# A nanobody against a CENP-V/GFA domain protein

The target was a CENP-V/GFA domain-containing protein from Sphingomonadales, possibly a single domain of the full protein.

Target sequence: MGLTGGCLCGNIRYELTTDPLMCVTCHCKNCQRQAGSALSIIVGVPEGSVTVEGEVKTYNDKGDSGATVRRQFCGDCGSPVFTLVEHPPGVMFIKAGTLDDTSSLKPAFHCYTKSKQDWVELGDIPGFETVPDAL

Starting nanobody: QVQLQESGGGLVQPGGSLRLSCAASGRDDILLISSWFRQAPGKEREFVATASWNYDSTFYADSVQGRFTVSRDNAKNTVYLQMNSLKPEDTAVYYCAIFAVSYKRGFRWYWGQGTQVTVSS

Predicted structure:
């Protein structure tokens, strides 16, 4: 029933007790760097819906608005796994690439297309040029 | 921008039911997540329930699981909270909150003004 995932080396494993609340992409340069990819894909879930085994490391960062962003990753293999924000309360974000099965994911929109790599095709999914504090 | 109008609060006896509504208006935003929060006198605001606007996902606080149901009517841009088996400890002002995104405003939470629910004999 619940979706599962983890880091590359397997030291971090997690399970969701519910389906995702949202799925979006971010094309900003910070997301490109943090994900090591042309874009980041994030899945929003209720904070209480995630059971985690293993130890995460946290990088304390700030978004463009100055809001605190806590980027959690595996200290052994480097996989980024979670992003926690102080606002809004009760929602956390999972890096979609760490899910075991991503076949049902459909992003609702693209964020920060101002920085999108030219060769990435958006299709019919709507995009926003700049959306501050995109995760 | 999104504007929220809550309704459906009131006075009810323990064991009774109420249905709260939260109607969202405003056409520039894509609505993503709708949530209900409540605040009892002298206490901090606490999470009650959430629903995805575009998926079938819902999630509930432990204190209301099995008694409250969140639903939505996308044609009316309205989210509902059905509250059954009400207890005195459910007495609070209930707030609707919607997480949305727009070209002009980015990601934002919009909050309603609240509706009072009182459970007493």
């Amino acid at each position: 029933m619940g979706l599962t995932g983890g880091c590359l080396c397997g030291n971090i494993r997690y399970e969701l007790t519910t389906d995702p609340l949202m799925c979006v992409t971010c094309h900003c340069k910070n997301c490109q760097r943090q994900a090591g990819s042309a874009l980041s894909i994030i899945v929003g879930v209720p904070e209480g819906s995630v059971t985690v085994e293993g130890e995460v490391k946290t990088y304390n960062d700030k978004g463009d608005s100055g809001a605190t962003v806590r980027r959690q990753f595996c200290g052994d293999c480097g996989s980024p796994v979670f992003t926690l924000v102080e606002h809004p309360p009760g929602v956390m974000f999972i890096k979609a690439g760490t899910l075991d099965d991503t076949s049902s994911l459909k992003p609702a929109f693209h964020c920060y297309t101002k920085s999108k790599q030219d060769w990435v095709e958006l299709g019919d999914i709507p995009g926003f040029e700049t959306v501050p504090d995109a995760l | 921008q999104v504007q929220l109008q809550e309704s459906g609060g009131g006075l009810v006896q323990p064991g009774g039911s109420l249905r709260l509504s939260c109607a969202a208006s405003g056409r520039d935003d894509i609505l993503l997540i709708s949530s209900w929060f409540r605040q009892a006198p002298g206490k901090e605001r606490e999470f009650v329930a959430t629903a995805s606007w575009n998926y079938d996902s819902t999630f509930y606080a432990d204190s209301v699981q099995g008694r409250f149901t969140v639903s939505r009517d996308n044609a009316k841009n309205t989210v509902y909270l059905q509250m059954n088996s009400l207890k005195p400890e459910d007495t609070a002002v209930y707030y609707c909150a919607i997480f949305a995104v727009s070209y002009k405003r980015g990601f934002r939470w919009y909050w309603g003004q609240g509706t009072q629910v009182t459970v007493s004999s």

The site on the target included strand residues Leu21, Met22, Phe109 and Cys111, a loop around Pro88 and Pro89, and the C-terminal stretch around Val131. Numbering runs sequentially along each chain, without an antibody scheme. Every complex described here was modelled, so structures and outcomes alike are predictions, not measurements. Each round made one or two swaps in the template, the best binder up to that point.

Round 1. The swaps p.Leu32Ala in CDR1 and p.Gly106Thr in CDR3 were made together. Leu32 had rested against the target's Met22 and Phe109, while Gly106 only grazed its Val131 and Pro132. The pair ranked lower and was dropped. No reliable complex emerged, so lost hydrophobic contact and a less flexible CDR3 both remained possible causes.

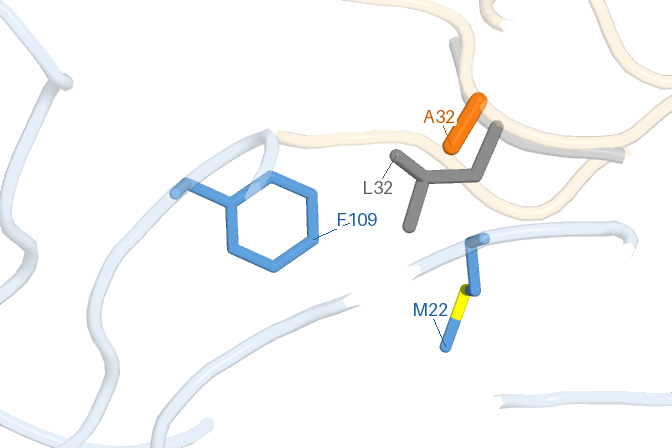
The p.Leu32Ala swap near target Met22 and Phe109, with the old side chain gray, the new one orange and target residues blue. Dashes in these pictures mark polar contacts in a single prediction; the text counts only contacts that most of the models share.

Round 2. In CDR1, p.Ile33Thr replaced a side chain lying on the target's Leu21 and Met22. This design ranked lower, leaving the template unchanged. Its placement was uncertain, but threonine is shorter and more polar than isoleucine and probably suited these greasy neighbours less well.

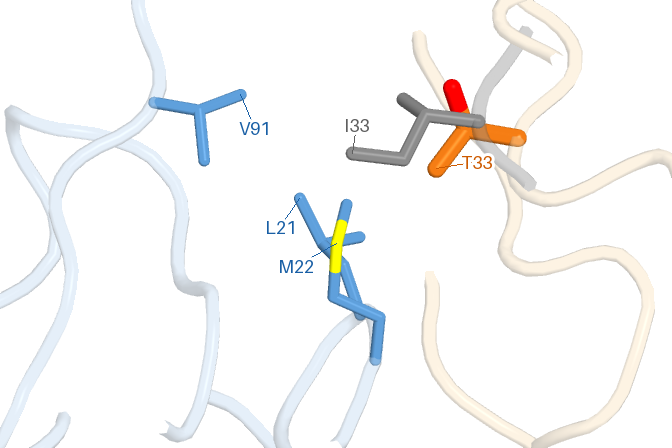
The p.Ile33Thr swap with target Leu21, Met22 and Val91.

Round 3. The swap p.Tyr103Met altered a CDR3 residue that touched the target's Phe128 and hydrogen-bonded to the backbone of its Gly127. The ranking held about level, and tyrosine stayed. Met103 kept the Phe128 contact without the hydrogen bond, suggesting that the bond contributed little.

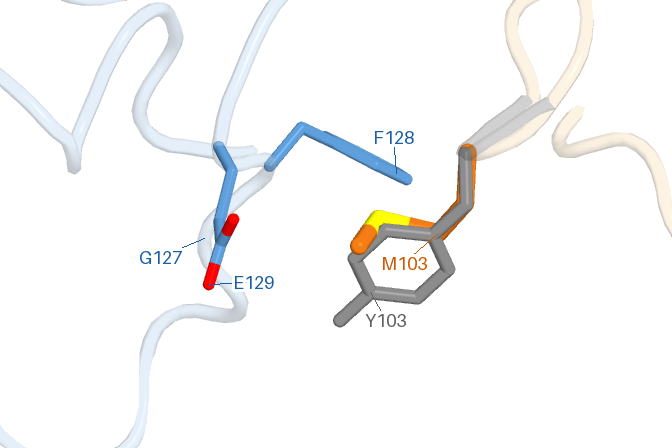
The p.Tyr103Met swap with target Gly127, Phe128 and Glu129.

Round 4. This round combined p.Asn54Leu in CDR2 with p.Ser102Asn in CDR3. Asn54 had no consistent partner, and Ser102 just brushed the target's Phe128. Ranking higher, the double variant became the template. Leu54 now lay against the target's Met22, Asn102 made no lasting contact, and the binder's Ile30 lost Phe128. Extra hydrophobic cover on Met22 was a plausible explanation, though neither swap was tested alone.

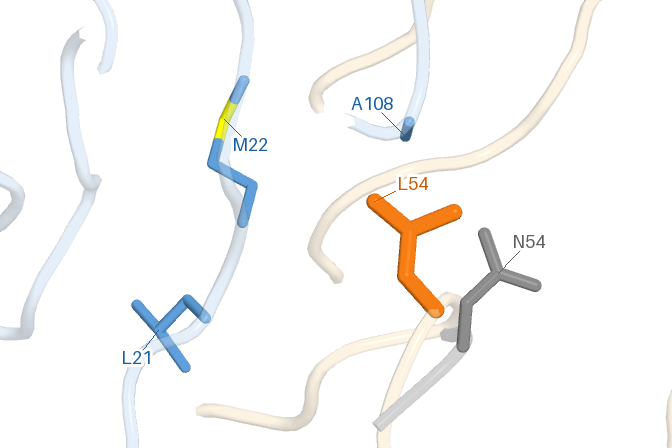
The p.Asn54Leu swap with target Leu21, Met22 and Ala108.

Round 5. With p.Tyr103Ser, a small polar side chain replaced the ring that leaned on the target's Phe128. The design ranked about the same and was not kept. Ser103 skimmed the target's Thr130, Val131 and Pro132, while the binder's Ile30 regained Phe128, perhaps making up for the missing ring.

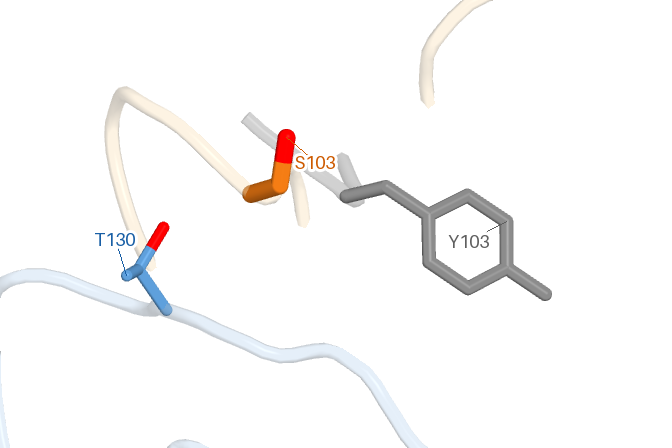
The p.Tyr103Ser swap near target Thr130, with the old binder laid onto the new pose.

Round 6. The swap p.Phe107Gly removed a CDR3 ring seated against the target's Cys111 and Val131. The result ranked far lower and was discarded. Gly107 hardly reached the target's Pro132, the binder shifted position, and its Leu54 came off Met22. The ring appeared to be a hydrophobic anchor that helped orient the whole nanobody.

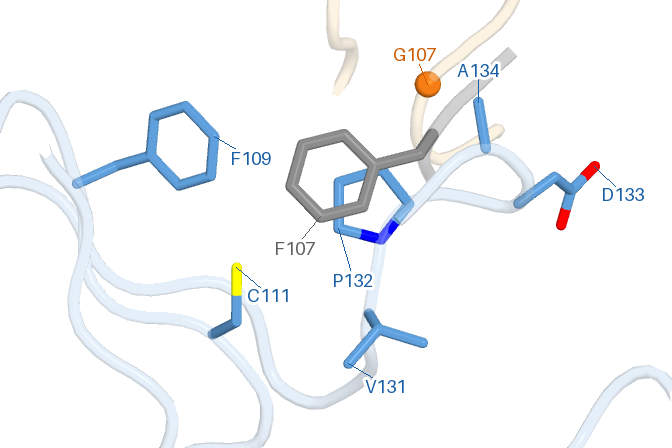
The p.Phe107Gly swap with target Phe109, Cys111 and Val131 through Ala134.

Round 7. Next came p.Lys104Trp, at a CDR3 position without steady contact with the target. There was no real change in rank, so lysine remained. Trp104 found no partner either, which probably explained why such different chemistry mattered so little.

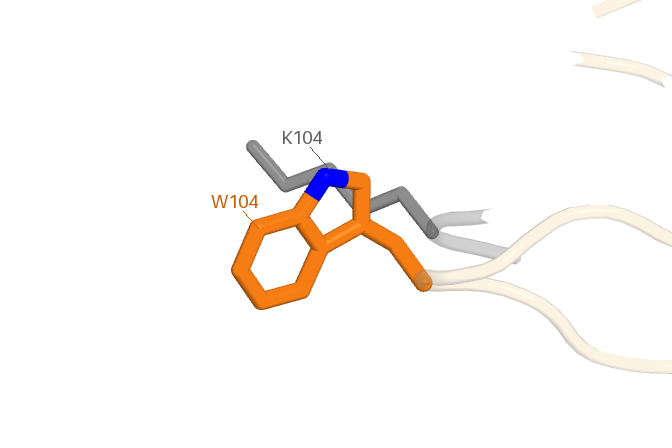
The p.Lys104Trp swap, with no target residue close enough to be drawn.

Round 8. In CDR3, p.Trp109Thr exchanged a bulky side chain that pressed on the target's Pro88 and Pro89. This variant ranked higher and took over as the template. Thr109 touched the target's His87, Pro88 and Pro89 only lightly. The contacts alone did not explain the gain, although a smaller residue may have fitted more easily beside this stiff, proline-rich loop.

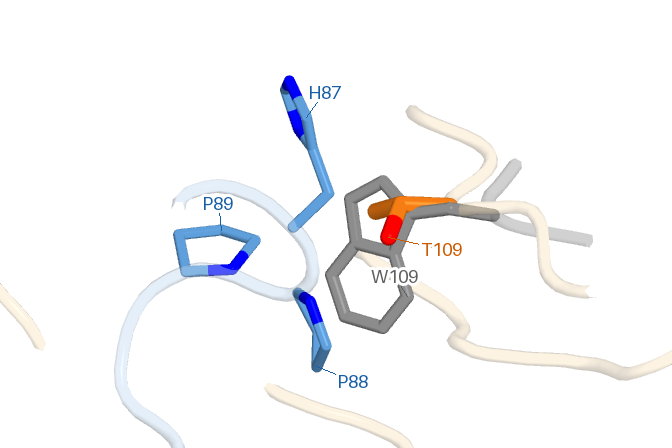
The p.Trp109Thr swap with target His87, Pro88 and Pro89.

Round 9. The swap p.Tyr103Ser was made again, now with Thr109 in the binder and Tyr103 still against the target's Phe128. It ranked higher and was carried forward. Ser103 met the target's Asp133, and the binder's Ile30 gained Pro132 and Leu135. The binder's Val101 traded the target's Phe109 and Phe128 for Pro132, while its Phe107 lost Leu135. The smaller residue may have let the target's tail settle differently. Since the same swap was neutral in round 5, its benefit apparently depended on the round 8 change.

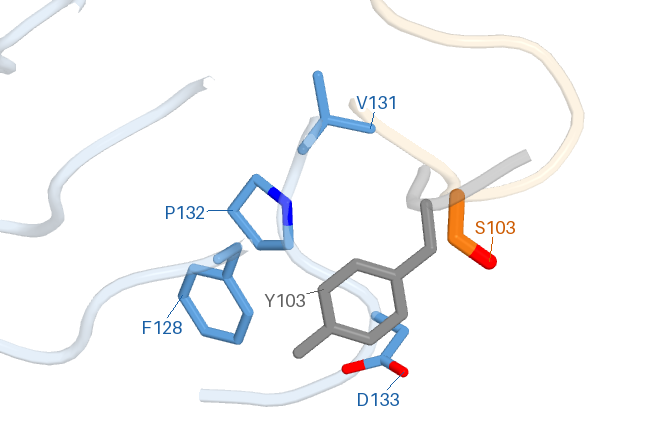
The p.Tyr103Ser swap with target Phe128, Val131, Pro132 and Asp133.

Round 10. In CDR2, p.Ser52Ile replaced a serine that sat against the target's Leu21 and hydrogen-bonded to its backbone. The design ranked far lower, and serine was retained. No dependable binding position was predicted. Isoleucine's side chain cannot hydrogen-bond, and its branched bulk likely crowded a close approach to the strand.

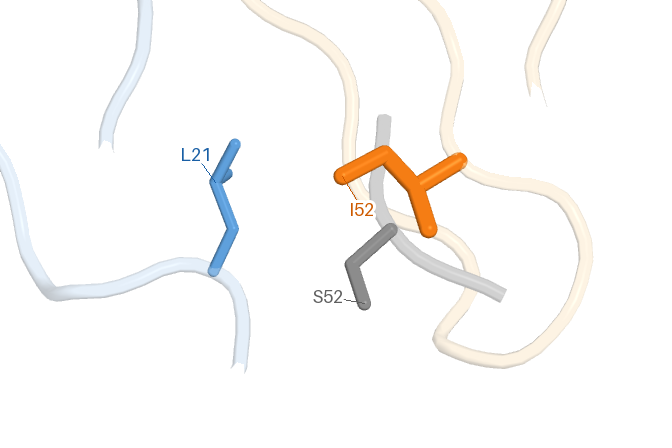
The p.Ser52Ile swap with target Leu21.

Round 11. The swap p.Tyr55Leu changed a CDR2 residue that covered the target's Leu21 and Met22 and hydrogen-bonded to the backbone of its Cys23 and Lys106. The two designs ranked about equally, so the template stood. Leu55 kept only the Leu21 contact. The contacts did not explain why these losses cost so little.

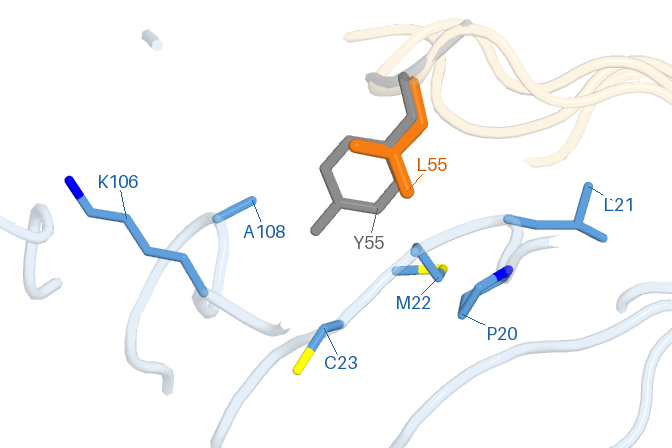
The p.Tyr55Leu swap with target Pro20 through Cys23, Lys106 and Ala108.

Round 12. With p.Phe99Arg, a charged side chain replaced a CDR3 ring that spanned the target's Met22 and Pro88. Far lower in rank, this variant was set aside. Arg99 touched the target's His87 and Pro88 but not Met22. The binder's Val101 and Ser103 picked up Phe128, while its Ile30 lost Pro132 and Leu135 and Val101 lost Val131. A charge probably fitted poorly on this largely nonpolar surface.

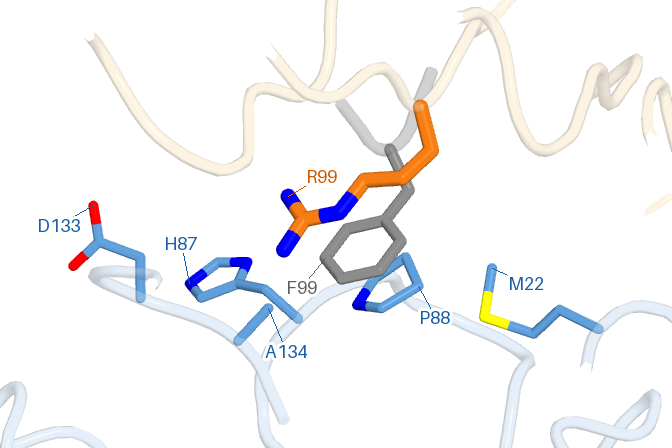
The p.Phe99Arg swap with target Met22, His87, Pro88, Asp133 and Ala134.

Round 13. In CDR2, p.Ser57Lys lengthened a residue that touched the target's Asp19 and hydrogen-bonded to the backbone of its Pro20. It ranked lower and was not adopted. Lys57 formed a salt bridge with Asp19 but gave up the backbone bond. Elsewhere, the binder's Ile33 and Thr50 lost the target's Val91 and Pro46, respectively, despite new contacts with its Cys23 and His87. The salt bridge seemingly could not repay the loss of a close fit.

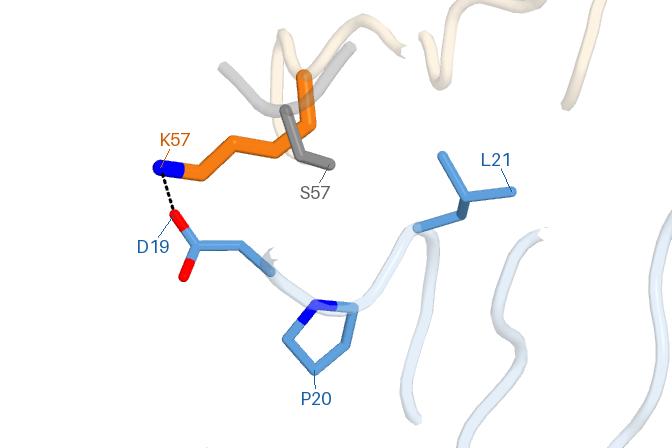
The p.Ser57Lys swap with target Asp19, Pro20 and Leu21.

Round 14. The swap p.Thr109Asn revisited a binder position that by now rested on the target's Pro89. The rank was essentially unchanged, and threonine stayed. Asn109 contacted the target's His87, Pro88 and Pro89, suggesting that modest size mattered more here than added contact.

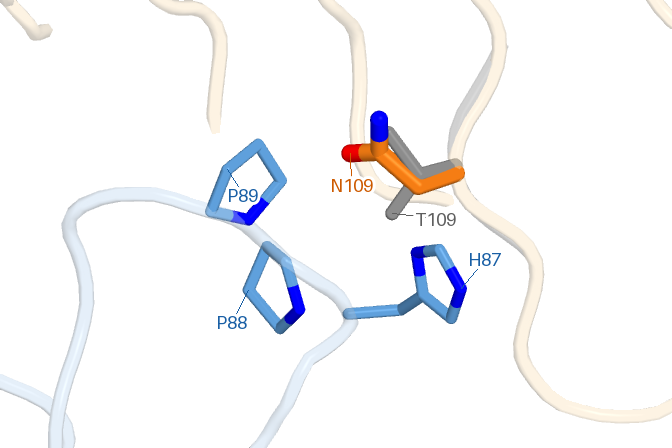
The p.Thr109Asn swap with target His87, Pro88 and Pro89.

Round 15. Here p.Ala51Tyr in CDR2 accompanied p.Phe107Arg in CDR3. Ala51 had grazed the target's Leu21, and Phe107 had lain against its Phe109, Cys111 and Val131. Together they ranked far lower and were rejected. Tyr51 had no steady partner, and Arg107 touched the target's Val131 and Asp133 but left Phe109 and Cys111. The binder's Ile30 and Ile33 also lost contacts, though its Thr109 gained a hydrogen bond to the target's His87. Losing the ring would fit round 6, but the two swaps were not separated.

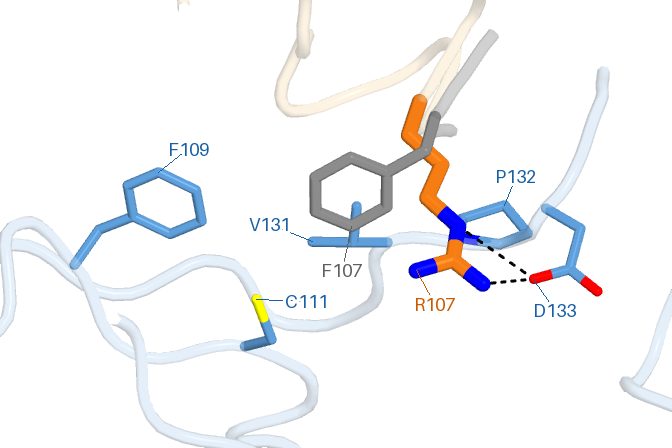
The p.Phe107Arg swap with target Phe109, Cys111, Val131, Pro132 and Asp133.

The best design overall came from round 9 and carried p.Asn54Leu, p.Ser102Asn, p.Tyr103Ser and p.Trp109Thr. It ranked far higher than the starting nanobody, with a confidently predicted interface.

Final nanobody: QVQLQESGGGLVQPGGSLRLSCAASGRDDILLISSWFRQAPGKEREFVATASWLYDSTFYADSVQGRFTVSRDNAKNTVYLQMNSLKPEDTAVYYCAIFAVNSKRGFRTYWGQGTQVTVSS

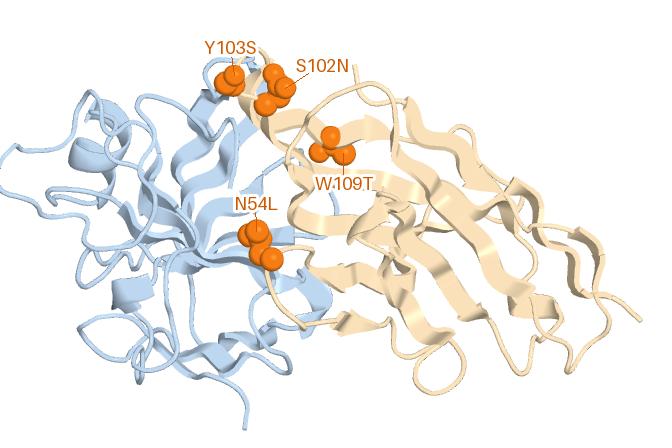
The final complex, with the target pale blue, the binder pale orange and side chains that differ from the start as orange spheres.

The predictions favored a binder with hydrophobic side chains over the target's Leu21 and Met22, supplied by Ile33, Phe99 and possibly Leu54, and with the ring of Phe107 against the target's Phe109, Cys111 and Val131. They favored small hydrogen-bonding residues at binder positions 52 and 57, where serines reached the backbone of the target's Leu21 and Pro20. A compact polar residue suited binder position 109 beside the proline loop, and with threonine there, serine suited position 103 beside the target's tail. Binder positions 55 and 104 tolerated the swaps tried. The changes to avoid, by these predictions, were bulk at 52 or 57, polarity at 33, charge at 99 and loss of the ring at 107.